The starting design is a 90-residue helical minibinder that lays its first two helices across the strands and loops of its target, a pentapeptide repeat protein from Crocosphaera. All structures and changes in binding described here come from computation, not experiment.

Target sequence: MLRFRLSELKQRYALGERHFSDIDLSGLDLSGLNLEDVNFLGVNLQGANLQGTHLQRANLKDVNLADSNLYRAKLNDTNLRKSNLEEAICHYAFIDNTDLDYACLKRTDFSEAYLRNVSVKGTQINKTDFTDSTLIDVNLSQAHVIEIYYSSNCSPQ

Starting design: KLKEVKKVADRVVHFIDFMKNYKKYDEKTQFESVAIQSNLIYKLYKKDPSLKEEGYELLTEEEKEEWEEVKKILKEKFGVDDNMKVTKNN

Modelled complex:
């Protein structure tokens, strides 16, 4: 897996490149970047800082986002199938029209996040925190739920 | 007290971010999203009314300007008053 430097990623993206499959971006500070429409299939983002990052319409299938910081990230219209979000911080993130099928959400913090029309078929939900989040059209009956936290004002269906 | 003031500011900023693109959703979703997010702020204001001003003061000048614009839309379209309480049926 090819290790990228932040400057290389930023330069290639600014030149119009969108396909970055199977690269290593672990631990990088990607905060606030515009990475809309990026193809990050199979990318390693473990421990990356994605605070406030624009990832709308990204392909994040098979991505490793374990221990990453997605605080206030924009994840609308993303593909997160089979991704690993274990211990990721998604506090105040925006997650709309997003596919999380077969993802791992163990100990993922979605507190205060906005989630609408999110598919969770076969998703692992264990100690996953949705406290004070906005949950609209999220059908948890299709997920593998072991332990989940939410408040009475956000009733998942 | 300081944690609650920060929570108000964070919820306000998050609501501002939602409202920047609220028209991309159908109207059912717009009203549902507004009702949930406004109520999260209203509960804090109701519990401690001083949080309204104190939370506002934590906003940047840009965020204050954005919030004033958002509050006008909330009142005119969504029936949400300055305390983030949903008034009468929409």

On binder helix 1, D10, R11, H14, D17 and F18 cover an aromatic patch made of target Y92, F94 and Y114. At its edges, R11 forms salt bridges with target E112 and D132, and D17 with target R72. Binder Y25, in a loop, rests against target D96 and R116. Helix 2 runs past target R116, I136, T134 and D132, and its S33 hydrogen-bonds to target Y114. This design is the first lead.

## Variant 1: H14N+K24Q+E32A+I36M

H14N+K24Q+E32A+I36M is predicted to be very harmful, and no reliable complex emerges. In the current lead, H14 hydrogen-bonds to the backbone of target Y92 amid the aromatic patch, E32 and I36 meet target I136, and K24 is peripheral. Losing the histidine ring is a plausible cause, but the swaps cannot be separated.

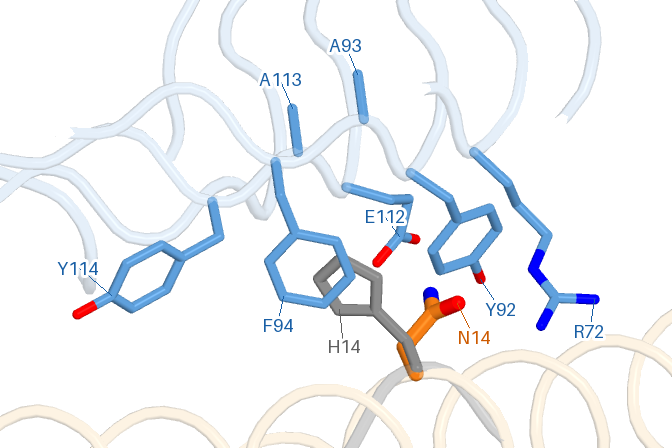
H14N overlaid on the earlier pose, with the old side chain gray, the new one orange and target residues, including Y92, F94 and Y114, blue. Only one of the repeated predictions is pictured each time, with dashes for its possible hydrogen bonds; the text counts only contacts that most of the models share.

## Variant 2: L40I

L40I underperforms badly in silico. Leucine on helix 2 leans against target D132, whereas the isoleucine variant cannot be placed with confidence. Isoleucine branches closer to the backbone, which may fit this helical site poorly.

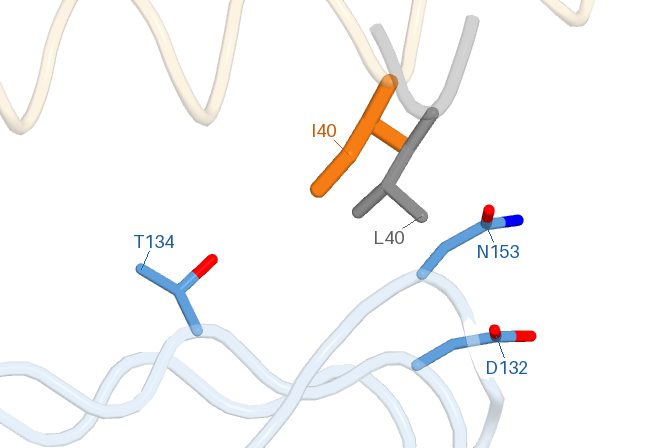
L40I beside target D132, T134 and N153.

## Variant 3: R11N+V13E+K24E+K43E

R11N+V13E+K24E+K43E is predicted to weaken binding sharply, leaving the binder's position uncertain. V13, K24 and K43 only graze the target, but R11 pairs with target E112 and D132. Removing that arginine while adding negative charge probably suits this acidic edge poorly.

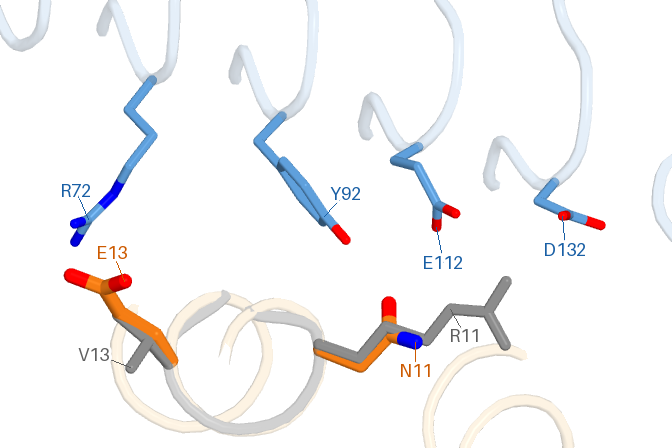
R11N and V13E overlaid on the earlier pose, with target R72, Y92, E112 and D132.

## Variant 4: D10H

A large loss of binding is predicted for D10H. The aspartate on helix 1 lies against target Y92, and histidine yields no dependable arrangement. The site may prefer an acid, though that contact alone does not show why.

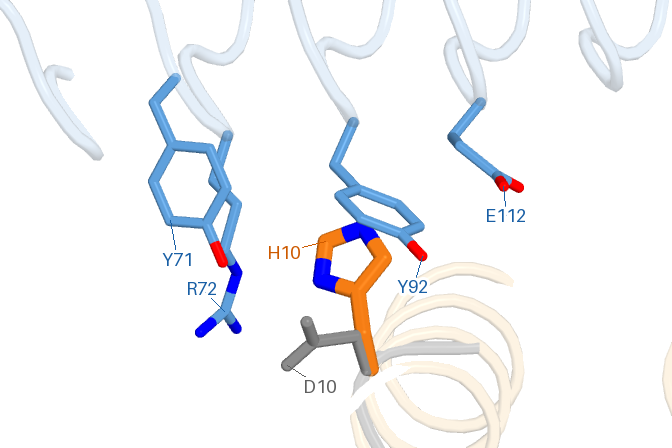
D10H on the earlier pose, near target Y71, R72, Y92 and E112.

## Variant 5: F18L

F18L is predicted to be strongly harmful. The phenylalanine on helix 1 nestles against target F94 and Y114, and without it the model finds no convincing fit. Leucine is also hydrophobic, so the size and flat face of the ring seem to matter.

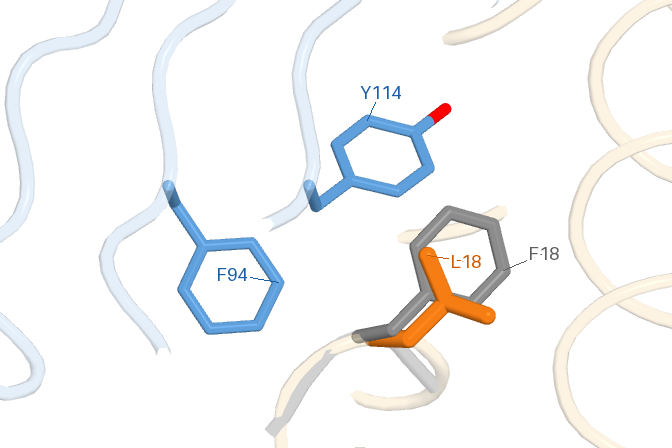
F18L on the earlier pose, facing target F94 and Y114.

## Variant 6: R11L

In silico, R11L falls far below the current lead, with no clear docking. Leucine might mimic the arginine's contact with target Y92, but cannot form its salt bridges to target E112 and D132. This single swap supports the suspicion raised by variant 3.

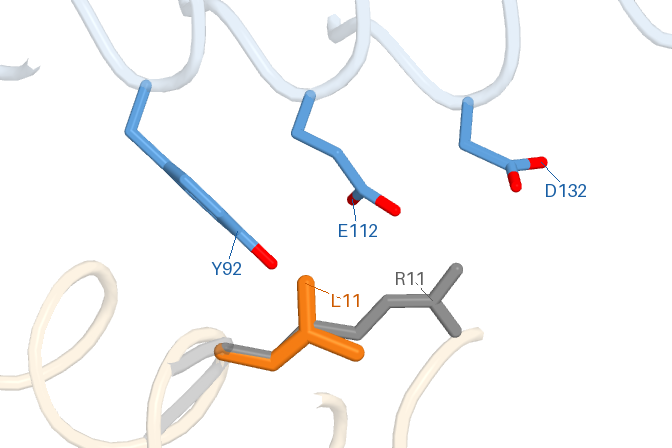
R11L on the earlier pose, with target Y92, E112 and D132.

## Variant 7: Q37K

Q37K is predicted to weaken binding greatly. The glutamine on helix 2 brushes target Y114 and T134, and lysine leaves the complex unresolved. A charge may be costly beside these neutral residues, where it could be partly shielded from water.

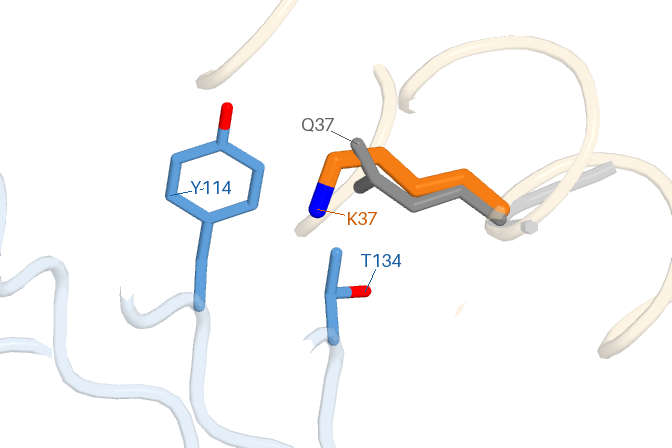
Q37K on the earlier pose, beside target Y114 and T134.

## Variant 8: Q37M

Q37M outperforms the starting design by a wide margin in silico and becomes the current lead. Methionine also only skims target Y114 and T134, while binder H14 gains contact with target A113. These small changes hardly explain so large a gain. Together with Q37K, the result suggests that the site prefers an uncharged, hydrophobic side chain.

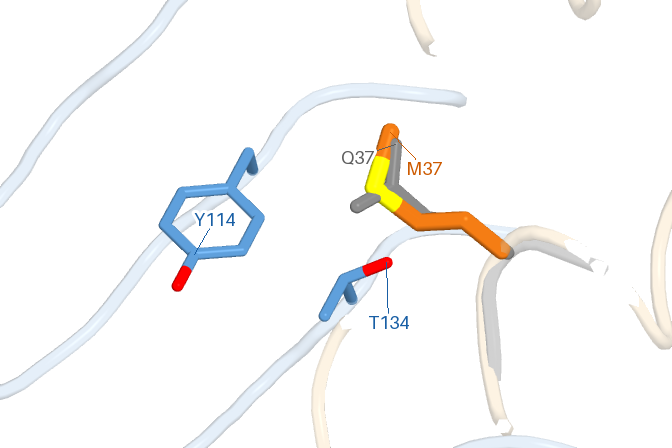
Q37M beside target Y114 and T134.

## Variant 9: D10M

D10M is predicted to do substantial harm. Methionine might seem a natural partner for target Y92, which the aspartate touches, yet no trustworthy placement results. As with histidine, the lost negative charge is a likely factor.

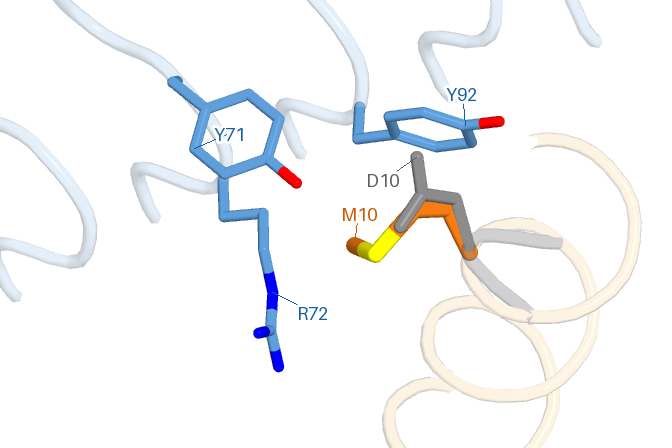
D10M on the earlier pose, near target Y71, R72 and Y92.

## Variant 10: K43R

K43R is predicted to be harmless but no real help, and is not kept. In the current lead, this helix 2 lysine hydrogen-bonds to target N153. Arginine trades that bond for glancing contacts with target D132 and C154, so the bond appears dispensable.

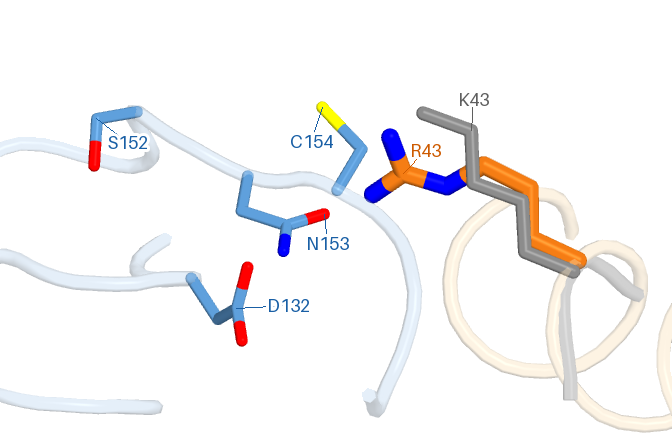
K43R with target D132, S152, N153 and C154.

## Variant 11: R11M

With R11M, predicted binding weakens drastically and the binder has no settled position. Methionine is long and flexible like arginine, but offers no charge to target E112 and D132. The pattern across asparagine, leucine and methionine points to a need for those salt bridges.

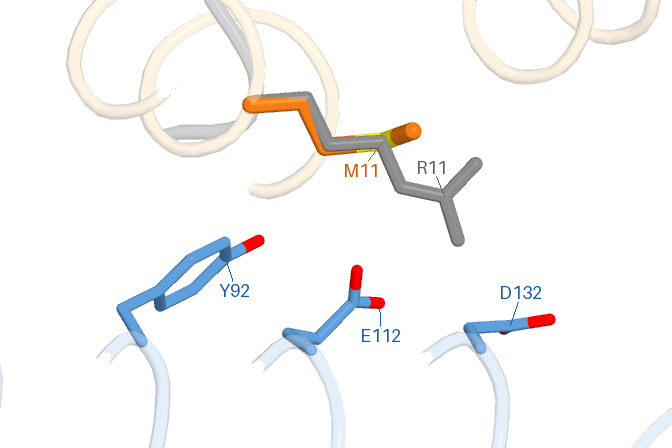
R11M on the earlier pose, with target Y92, E112 and D132.

## Variant 12: D17E+Y22L+E32K+E63R

D17E+Y22L+E32K+E63R underperforms severely in silico and gives no credible complex. Beforehand, D17 pairs with target R72 and E32 touches target I136, while Y22 and E63 make no lasting target contact. The charge reversals or a disturbance within the binder could be responsible, but no swap is isolated.

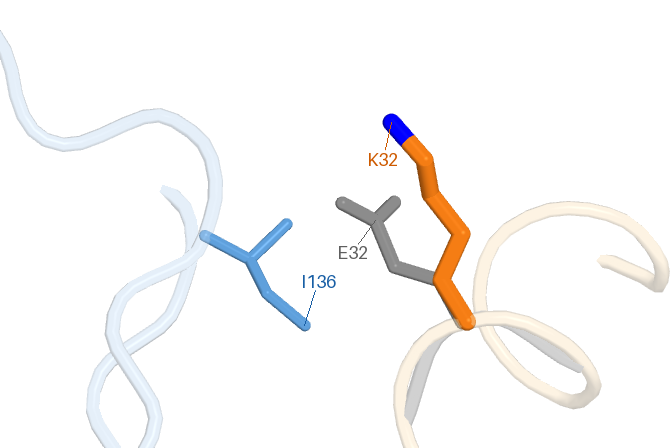
E32K on the earlier pose, next to target I136.

## Variant 13: I36Q

I36Q is predicted to be helpful and joins Q37M in the current lead. Isoleucine on helix 2 sits against target T134 and I136. Glutamine keeps the T134 contact, gives up I136 and hydrogen-bonds to the backbone of target L135, while binder M37 settles against T134. The amide probably helps by satisfying an exposed backbone group on the target strand.

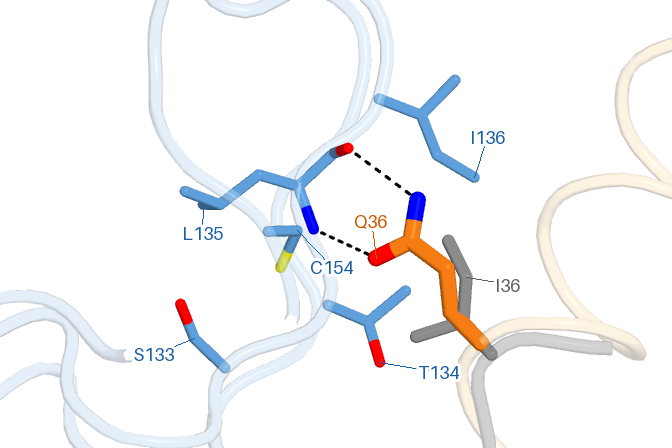
I36Q among target S133, T134, L135, I136 and C154.

## Variant 14: L44D

L44D leaves predicted binding about the same, and the current lead stands. Neither side chain at this helix 2 position makes a persistent target contact, which likely explains why such different chemistry is tolerated.

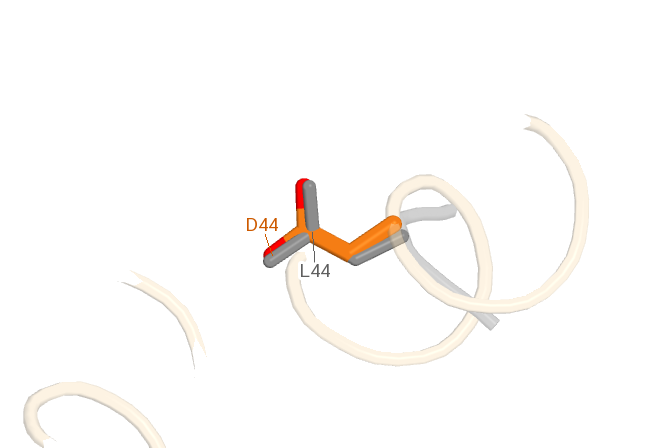
L44D, with no target residue close enough to draw.

## Variant 15: D10E+D17E+L40K+L44D

D10E+D17E+L40K+L44D is predicted to strengthen binding, and all four swaps enter the current lead. E10 stays against target Y92 and adds a hydrogen bond to target Y71. E17 still touches target F94, but its salt bridge moves from target R72 to K74. K40 retains leucine's contact with target D132, adding a hydrogen bond to that residue's backbone and a salt bridge to target E112.

These polar contacts plausibly account for the gain, though no single swap can claim it. L44D, neutral alone and still away from the target, is probably a passenger. D17E also appeared in variant 12, a reminder that a combination's outcome need not apply to each member.

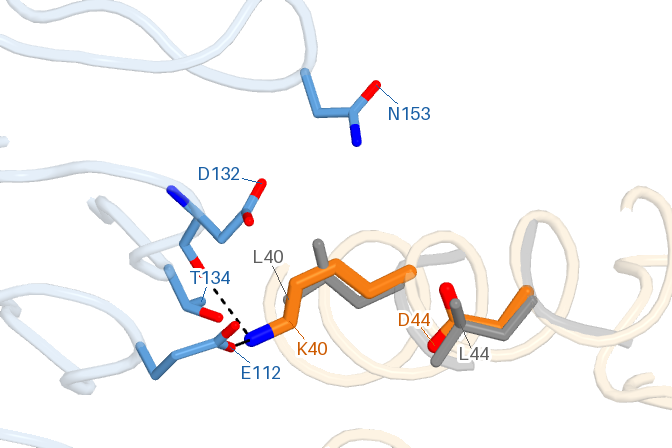
L40K and L44D, with target E112, D132, T134 and N153.

## Variant 16: K43F

K43F is predicted to be harmful and is dropped. The lysine's hydrogen bond to target N153 disappears, and phenylalanine finds no stable partner. Since arginine lost that bond without cost, a long, positively charged side chain may matter more than the bond itself.

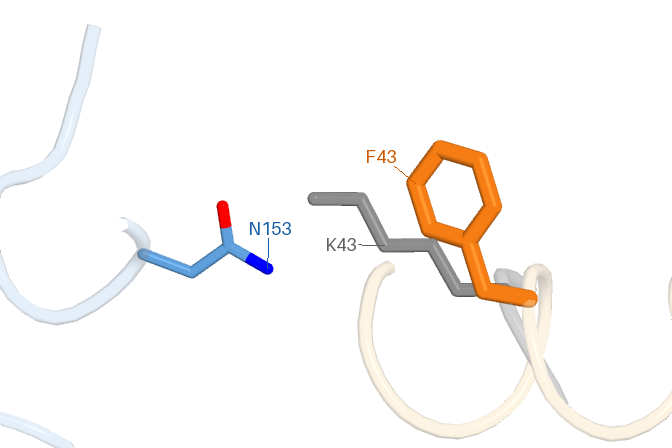
K43F near target N153.

## Variant 17: K24N+F31E+Q36I+K40L

K24N+F31E+Q36I+K40L underperforms the current lead in silico. N24 loses the salt bridge that K24 now makes with target D96, and position 31 stays off the interface. Restoring I36 regains target I136 but forfeits the bond to target L135, while L40 gives up the polar links to target E112 and D132. Binder M37 also loosens from target T134. Variant 13 suggests that Q36I contributes to the decline, but the other shares are unknown.

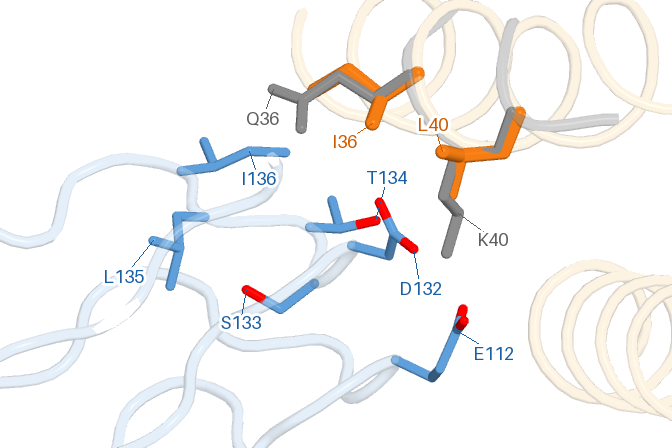
Q36I and K40L, with target residues including E112, D132, T134, L135 and I136.

## The final design and what the target wants

The best design is variant 15, which carries D10E+D17E+I36Q+Q37M+L40K+L44D relative to the start. It far outperforms the starting design in silico, and its interface is confidently modelled.

Final sequence: KLKEVKKVAERVVHFIEFMKNYKKYDEKTQFESVAQMSNKIYKDYKKDPSLKEEGYELLTEEEKEEWEEVKKILKEKFGVDDNMKVTKNN

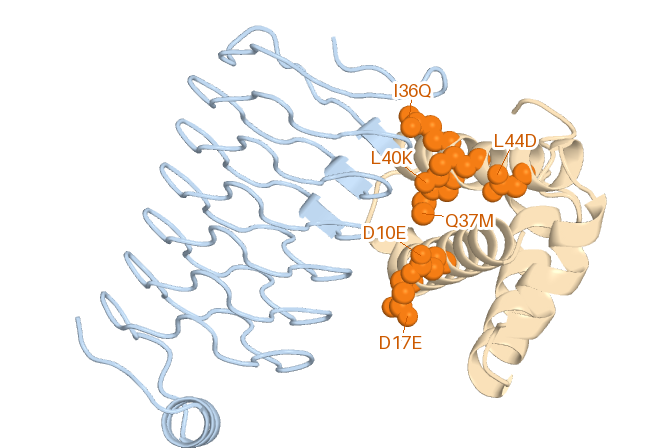
The whole final complex, with the target pale blue, the binder pale orange and side chains that differ from the start as orange spheres.

The predictions favor a binder that covers target Y92, F94 and Y114 with rings and surrounds them with matched charges. On helix 1, that means phenylalanine at 18, probably histidine at 14, and arginine at 11 facing target E112 and D132. Acids suit positions 10 and 17, although the evidence for glutamate comes from a combination.

On helix 2, they favor glutamine at 36 to reach the backbone of target L135, methionine at 37 beside target T134, probably lysine at 40 for the acidic edge, and lysine or arginine at 43. Position 44 accepts leucine or aspartate. Binder K24, Y25, T29, E32 and S33 complete the modelled interface, but none is tested alone.

The changes to avoid, by these predictions, are removing the charge at 10 or 11, shrinking F18 to leucine, and placing lysine at 37, isoleucine at 40 or phenylalanine at 43.